Scientist: How does a nanobody grip a surface where acidic side chains, which favor water or polar partners, lie among greasy ones? Our target is the bacterial Colicin-E5 immunity protein.

Target sequence: MNTRVDRNKRYENFILFFELDGNSVMKLSSSAAIDVCKECTRREMYVWRIEGGIWHNPGFEARIDCIWDSCFNPKSNSNPSLEYNNRLAEEFVKEEMDSYDVFIVTIYKENLS

Starting nanobody: QVQLVESGGGLVQAGGSLRLSCAASRYTEAYPVMAWFRRAPGKEREFVAAINLFDDSTYYADSVKGRFTISRDHAKNTVSLQMNSLRPEDTAVYYCAISYSTSLSPDPAVYRYWGQGTRVTVSA

Backbone model:
């Protein structure tokens, strides 16, 4: 079954991020973004970037002061553990959710590099 | 949530030196970029320098290259701005700021949290 992310929707259900291939495109509520970060650890997926902003229902106003980048470097021997990295991503969303209400999560994928 | 505290400002004669420091309340490993900006009376904030805390790369405004050095003290978890060969036009309130992005940007809009500032006065 092929499904596509609705670009005019803020998703509340984190499971749809994985079912609809939401990587780098799906607009998530703060609670859904937190749960995506937690589920990424269970699935052994590395959260790479989070972009936050304001949701206008519809419409994503990106806020360039609300971008979180992983320090993971695939060429480095001293990267943080996947669990630690994804916890930092989760804590970023928790810190920012009082100010911003929509998040886009990007997962690192070796096959795409 | 994150609080930044600048220190080291003061009065100095032209040609002199000062060292500014910036400490963050929850600093450690979560904040990849720290930057210094300044605001002179009657002017907008001006980028001074930035450092990436993951790889120690730096970026400087043209007006301060060769005179100012931004650096990190890993032991104290602070970022410093060494200002040498000071000129009267360096007179300003100096602010530190942080971003969760790894980009070394001169655009103040990129920076999420800001300090209260420390005054630097350079007399002729």
């Amino acid at each position: 079954m092929n499904t596509r992310v609705d670009r005019n929707k803020r998703y509340e259900n984190f499971i749809l991020f994985f079912e609809l291939d939401g990587n780098s495109v799906m607009k998530l509520s703060s609670s859904a973004a937190i749960d995506v970060c937690k589920e990424c650890t269970r699935r052994e997926m590395y959260v790479w970037r989070i972009e936050g902003g304001i949701w206008h229902n519809p419409g994503f106003e990106a806020r360039i002061d609300c971008i979180w980048d992983s320090c993971f470097n695939p060429k480095s021997n001293s990267n943080p553990s996947l669990e630690y990295n994804n916890r930092l991503a989760e804590e970023f969303v928790k810190e920012e959710m009082d100010s911003y209400d929509v998040f886009i999560v990007t997962i690192y994928k070796e096959n795409l590099s | 949530q994150v609080q930044l505290v600048e220190s080291g400002g003061g009065l100095v004669q032209a040609g002199g030196s000062l060292r500014l420091s910036c400490a963050a309340s929850r600093y450690t490993e979560a904040y990849p970029v720290m930057a210094w900006f300044r605001r002179a009376p009657g002017k907008e904030r001006e980028f001074v320098a930035a450092i990436n805390l993951f790889d120690d790369s730096t970026y400087y405004a043209d007006s301060v290259k060769g005179r100012f050095t931004i650096s990190r003290d890993h032991a104290k978890n602070t970022v410093s701005l060494q200002m040498n060969s000071l000129r009267p036009e360096d007179t300003a309130v100096y602010y530190c700021a942080i971003s969760y992005s790894t980009s070394l940007s001169p655009d103040p809009a990129v920076y999420r949290y800001w300090g209260q500032g420390t005054r630097v006065t350079v007399s002729a």

Colleague: It has to suit both chemistries at once. All structures and binding outcomes here are computed predictions, not measurements. Numbering is sequential along each chain, without an antibody scheme.

Scientist: The binder's Leu104, in CDR3, makes no steady target contact. What does Leu104Tyr do?

Colleague: The model rates this mutant less likely to bind. Tyrosine finds no steady partner either, and hydrogen bonds from binder Thr102 and Tyr113 to target Asp69 and Glu95 disappear. The effect may be indirect.

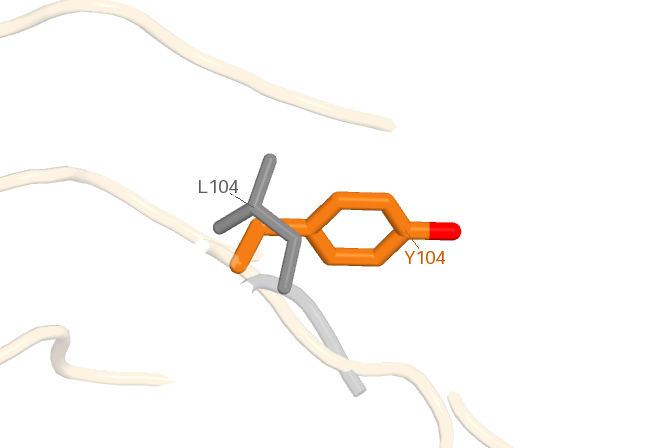
Leu104Tyr, with the old side chain gray and the new orange; target residues, blue elsewhere, are too distant to draw. Only one of the repeated predictions is pictured each time, with dashes for its possible hydrogen bonds; the text goes by what most predictions agree on, which may be fewer bonds.

Scientist: CDR3's Val110 rests against target Ile64. What about Val110Leu?

Colleague: Predicted binding becomes far less likely. Leucine still meets Ile64, but binder Ser101 loses its backbone hydrogen bond to target Ile67, and binder Thr102 a bond to target Asp69. The longer side chain may displace the loop.

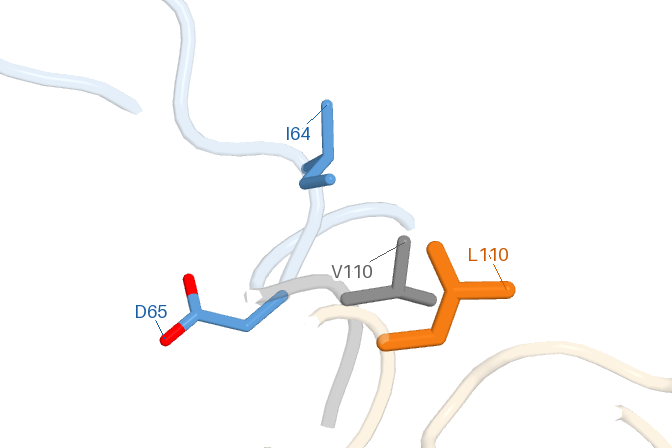
Val110Leu beside target Ile64 and Asp65.

Scientist: CDR3's Tyr113 lies against target Glu95 and hydrogen-bonds to it and Glu96. And Tyr113Ala?

Colleague: Far less likely to bind, by the model, with no reliable placement on the target. Alanine presumably cannot replace the ring's packing or the hydroxyl's bonds.

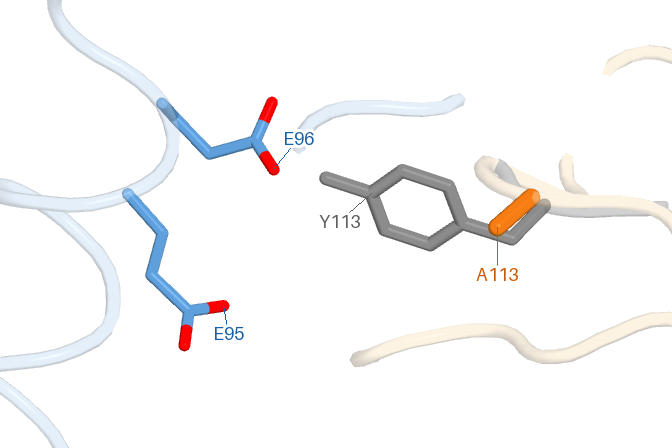
Tyr113Ala with target Glu95 and Glu96.

Scientist: Back at the valine touching target Ile64, how does Val110Ile fare?

Colleague: It comes out less likely to bind. Isoleucine only grazes target Ile64 and Asp65, and binder Thr102 loses its hydrogen bonds to target Asp69, again suggesting a disturbed loop.

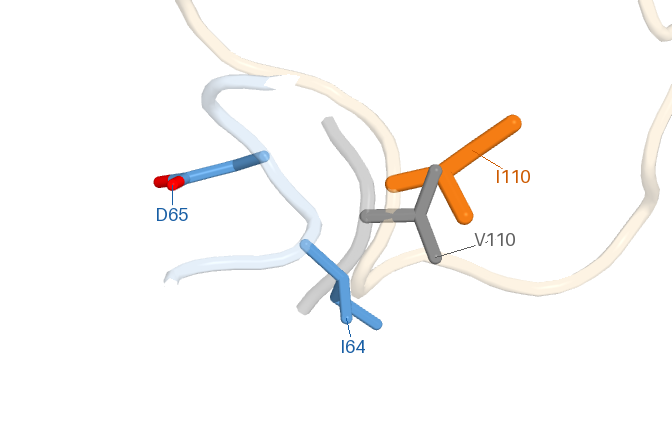
Val110Ile near target Ile64 and Asp65.

Scientist: CDR3's Ser101 touches target Ile67, pairs backbones with it, and hydrogen-bonds to target Asp69. What happens with Ser101Val?

Colleague: The predicted chance of binding falls sharply, and no dependable pose emerges. Valine has no hydroxyl to offer Asp69, which may be the reason.

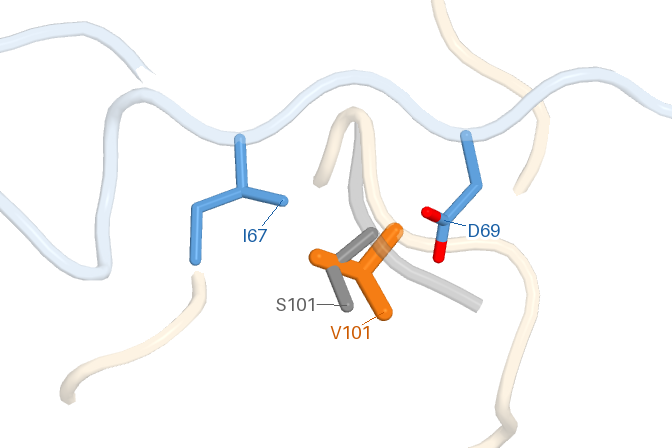
Ser101Val with target Ile67 and Asp69.

Scientist: CDR3's Ala109 just brushes target Ile64 and Asp65. Does Ala109Glu matter?

Colleague: The model finds binding about as likely, so alanine stays. Glutamate settles against Ile64, apparently to little effect.

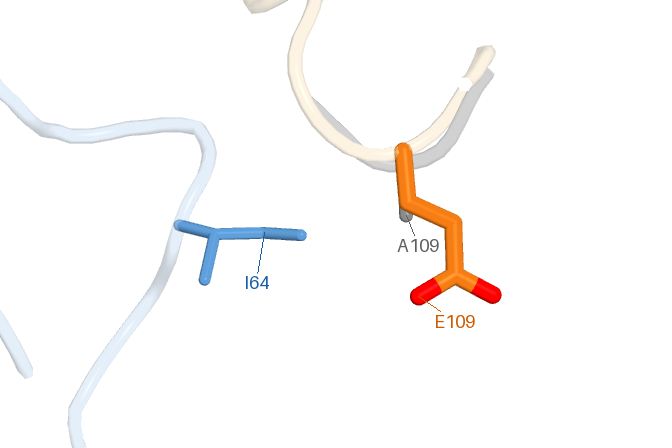
Ala109Glu beside target Ile64.

Scientist: And Ser101Phe, replacing the serine that bonds to target Ile67 and Asp69?

Colleague: This mutant is far less likely to bind, by the model, which cannot place it confidently. Like valine, phenylalanine probably leaves Asp69 short of a polar partner.

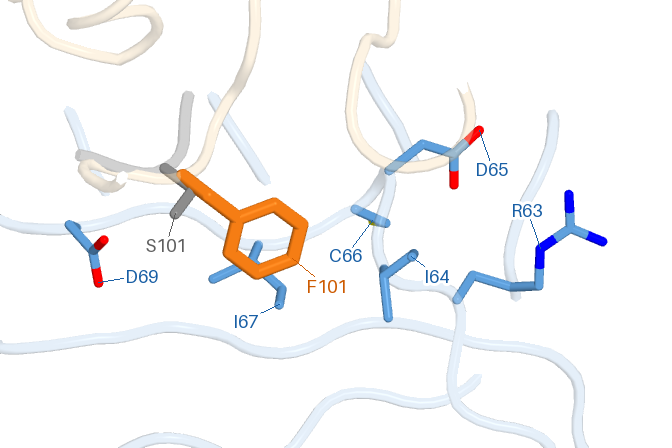
Ser101Phe laid onto the earlier design's pose, near target Asp65, Ile67 and Asp69.

Scientist: In CDR2, Phe54 leans on target Cys71. What does Phe54Gln do?

Colleague: It makes predicted binding much less likely and leaves the pose uncertain. A polar amide is probably a poor substitute for a ring against cysteine's sulfur.

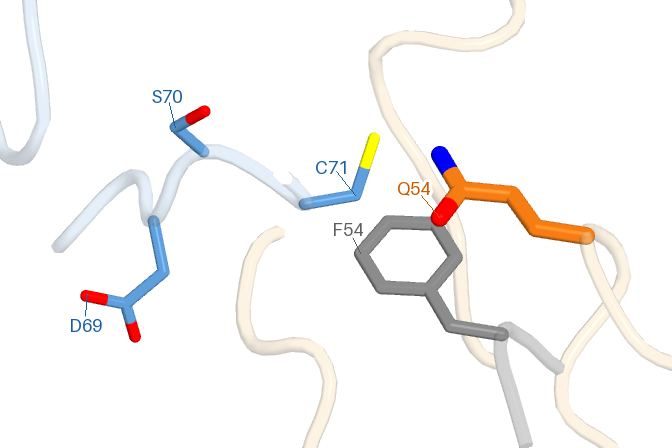
Phe54Gln with target Asp69, Ser70 and Cys71.

Scientist: What about Ser101Arg, at that same serine bonded to target Ile67 and Asp69?

Colleague: More likely to bind, by the model, so it becomes the best design so far. Arginine lies along both residues and forms a salt bridge with Asp69. That seems to outweigh losing the backbone bond to Ile67 and approaching the target's positive Arg49. Bulk alone therefore cannot explain the valine and phenylalanine results.

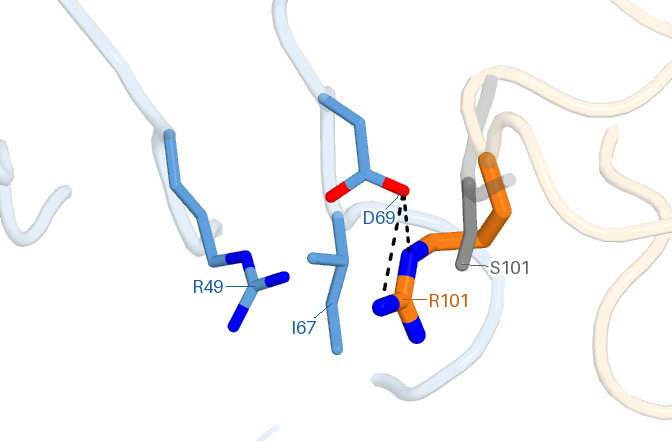
Ser101Arg among target Arg49, Ile67 and Asp69.

Scientist: CDR3's Arg112 contacts the target's Asp65 and Tyr100, salt-bridges its Glu96 and hydrogen-bonds to its Ser99. How does Arg112Tyr compare?

Colleague: Binding is predicted to be far less likely, and no trustworthy pose remains. Neutral tyrosine cannot keep the salt bridge, a plausible cost in this acidic patch.

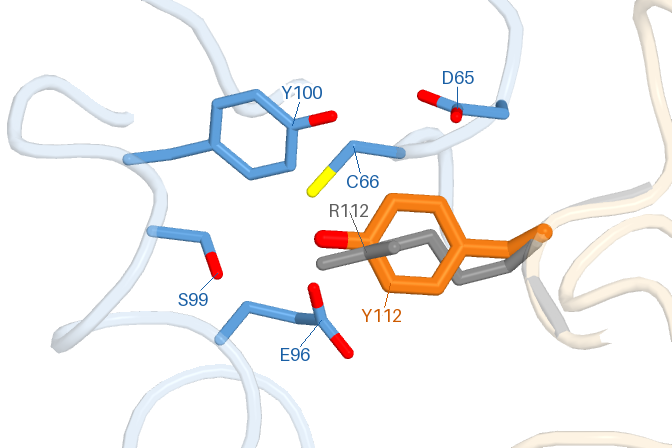
Arg112Tyr laid onto the earlier design's pose, near target Asp65, Glu96, Ser99 and Tyr100.

Scientist: With binder Arg101 in place, Val110 still touches target Ile64. What does Val110Ile do now?

Colleague: The modelled likelihood of binding is essentially unchanged, and valine stays. Isoleucine again skims target Ile64 and Asp65, but binder Ala109 now meets Ile64 and no hydrogen bonds are lost. The edit's cost seems to depend on the surrounding loop.

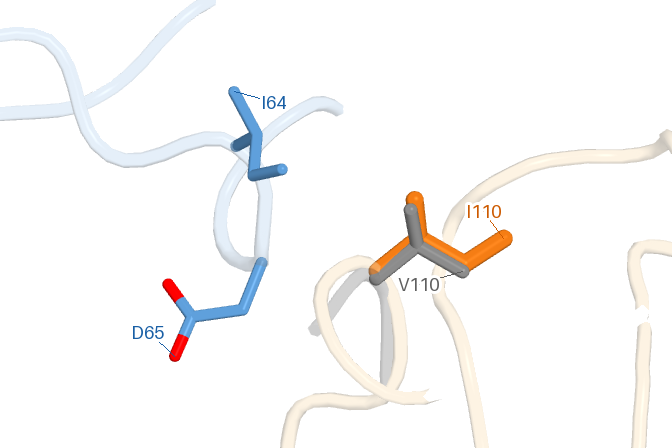
Val110Ile alongside target Ile64 and Asp65.

Scientist: CDR3's Thr102 touches target Asp69 and Cys71, with a backbone hydrogen bond to Asp69. And Thr102Ser?

Colleague: The model judges it less likely to bind. The backbone bond survives but the packing goes, suggesting that threonine's methyl group fills useful space.

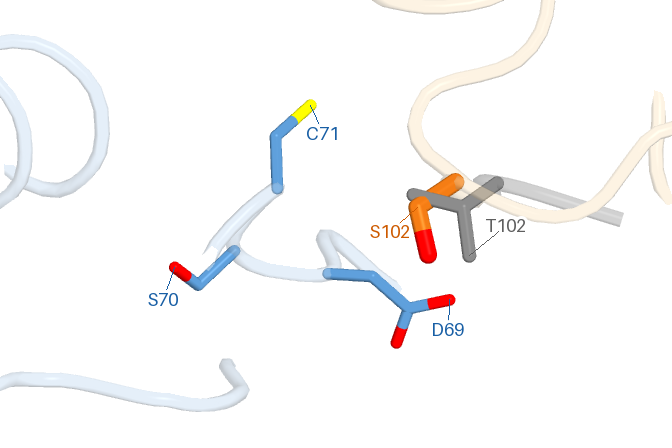
Thr102Ser with target Asp69, Ser70 and Cys71.

Scientist: In CDR1, Pro32 sits against target Cys71. What comes of Pro32Arg?

Colleague: Predicted binding becomes more likely, and the edit carries forward. Arginine keeps that contact, reaches target Trp68 and hydrogen-bonds to target Asp69's backbone. Binder Thr28 and Ala30 also gain hydrogen bonds, to target Glu91 and Trp68 respectively. With no new salt bridge, reach and hydrogen bonding seem the likeliest explanation.

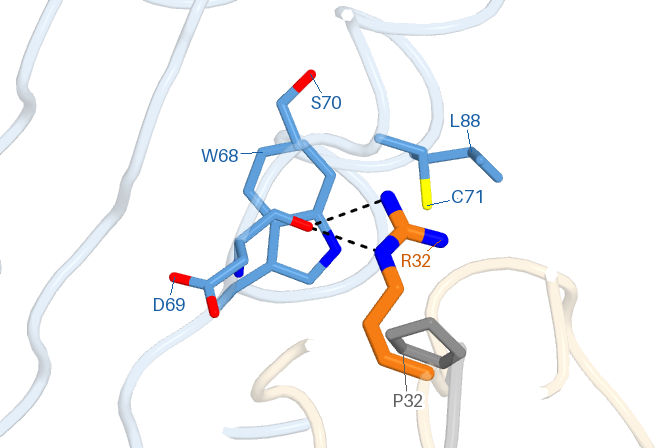
Pro32Arg with target Trp68, Asp69, Cys71 and Leu88.

Scientist: CDR1's Arg26 forms a salt bridge with target Glu95. How about Arg26Phe?

Colleague: About equally likely to bind, by the model, so arginine remains. Phenylalanine hardly reaches Glu95, which suggests the bridge adds little.

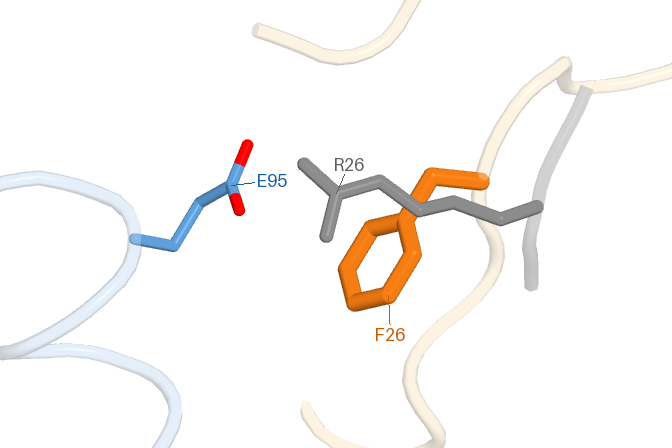
Arg26Phe beside target Glu95.

Scientist: CDR1's Ala30 hydrogen-bonds through its backbone to target Trp68. What does Ala30Ile do?

Colleague: The model rates it more likely to bind, making it the best design so far. Isoleucine keeps that bond and nestles against Leu88, Glu91, Phe92 and Glu95 on a target helix. Burying that surface probably outweighs losing binder Arg26's salt bridge and binder Glu29's packing against target Tyr84.

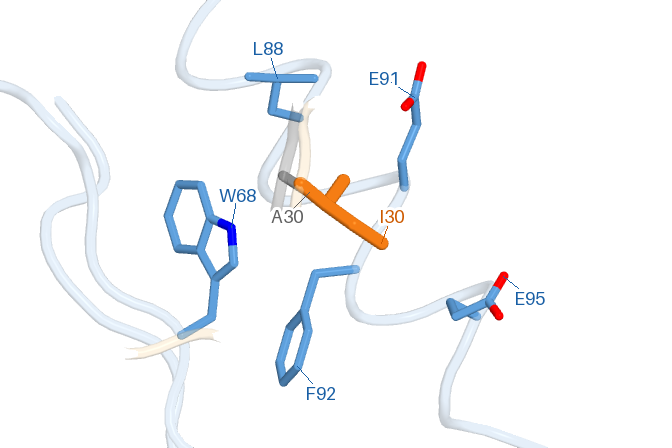
Ala30Ile among target Trp68, Leu88, Glu91, Phe92 and Glu95.

Scientist: Binder Arg101 touches target Ile67 and salt-bridges target Asp69, close to target Arg49. What about Arg101Tyr?

Colleague: The predicted chance of binding drops, so arginine stays. Tyrosine preserves the packing and removes the like-charge pairing, but gives up the salt bridge, which appears to matter more.

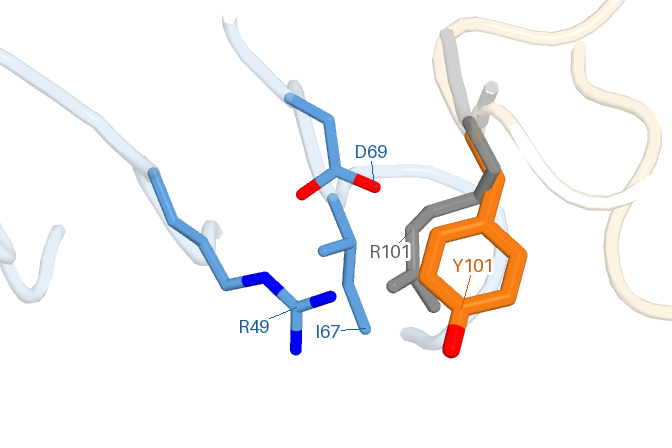
Arg101Tyr with target Arg49, Ile67 and Asp69.

Scientist: Which design is best overall?

Colleague: The one carrying Ala30Ile, Pro32Arg and Ser101Arg. By the model, it is far more likely to bind than the starting nanobody, and its interface is confidently predicted.

Final sequence: QVQLVESGGGLVQAGGSLRLSCAASRYTEIYRVMAWFRRAPGKEREFVAAINLFDDSTYYADSVKGRFTISRDHAKNTVSLQMNSLRPEDTAVYYCAISYRTSLSPDPAVYRYWGQGTRVTVSA

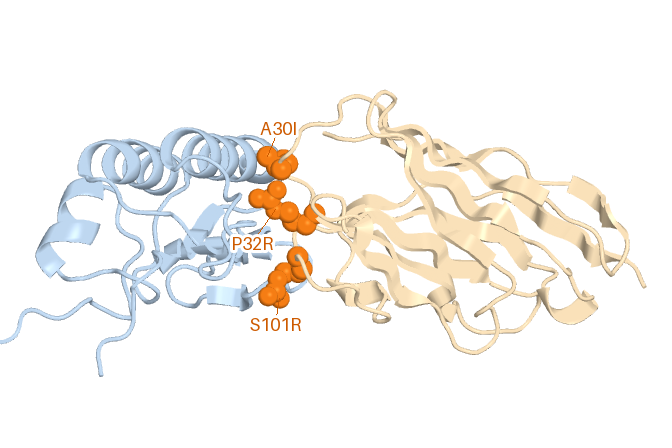
The final complex, with the target pale blue, the binder pale orange, and the Ala30Ile, Pro32Arg and Ser101Arg side chains as orange spheres.

Scientist: So what does this target want from a binder?

Colleague: The predictions favor a CDR3 that answers the target's acids with positive charge and hydrogen bonds: binder Arg101 at target Asp69, and binder Arg112 and Tyr113 at target Glu96. Binder Thr102 adds a backbone bond and close packing at Asp69. Binder Tyr100, though never edited, also pairs backbones there and covers target Trp68 and Phe92.

Around that core, they favor hydrophobic Ile30 against the target helix, the long, hydrogen-bonding Arg32 across target Trp68 and Cys71, aromatic Phe54 on that cysteine, and compact Val110 on target Ile64.

They argue against nonpolar side chains at binder position 101, extra bulk at 110, trimming 102 or 113, and removing the charge at 112 or the ring at 54. Even position 104, with no steady target contact, is not safely assumed free to change.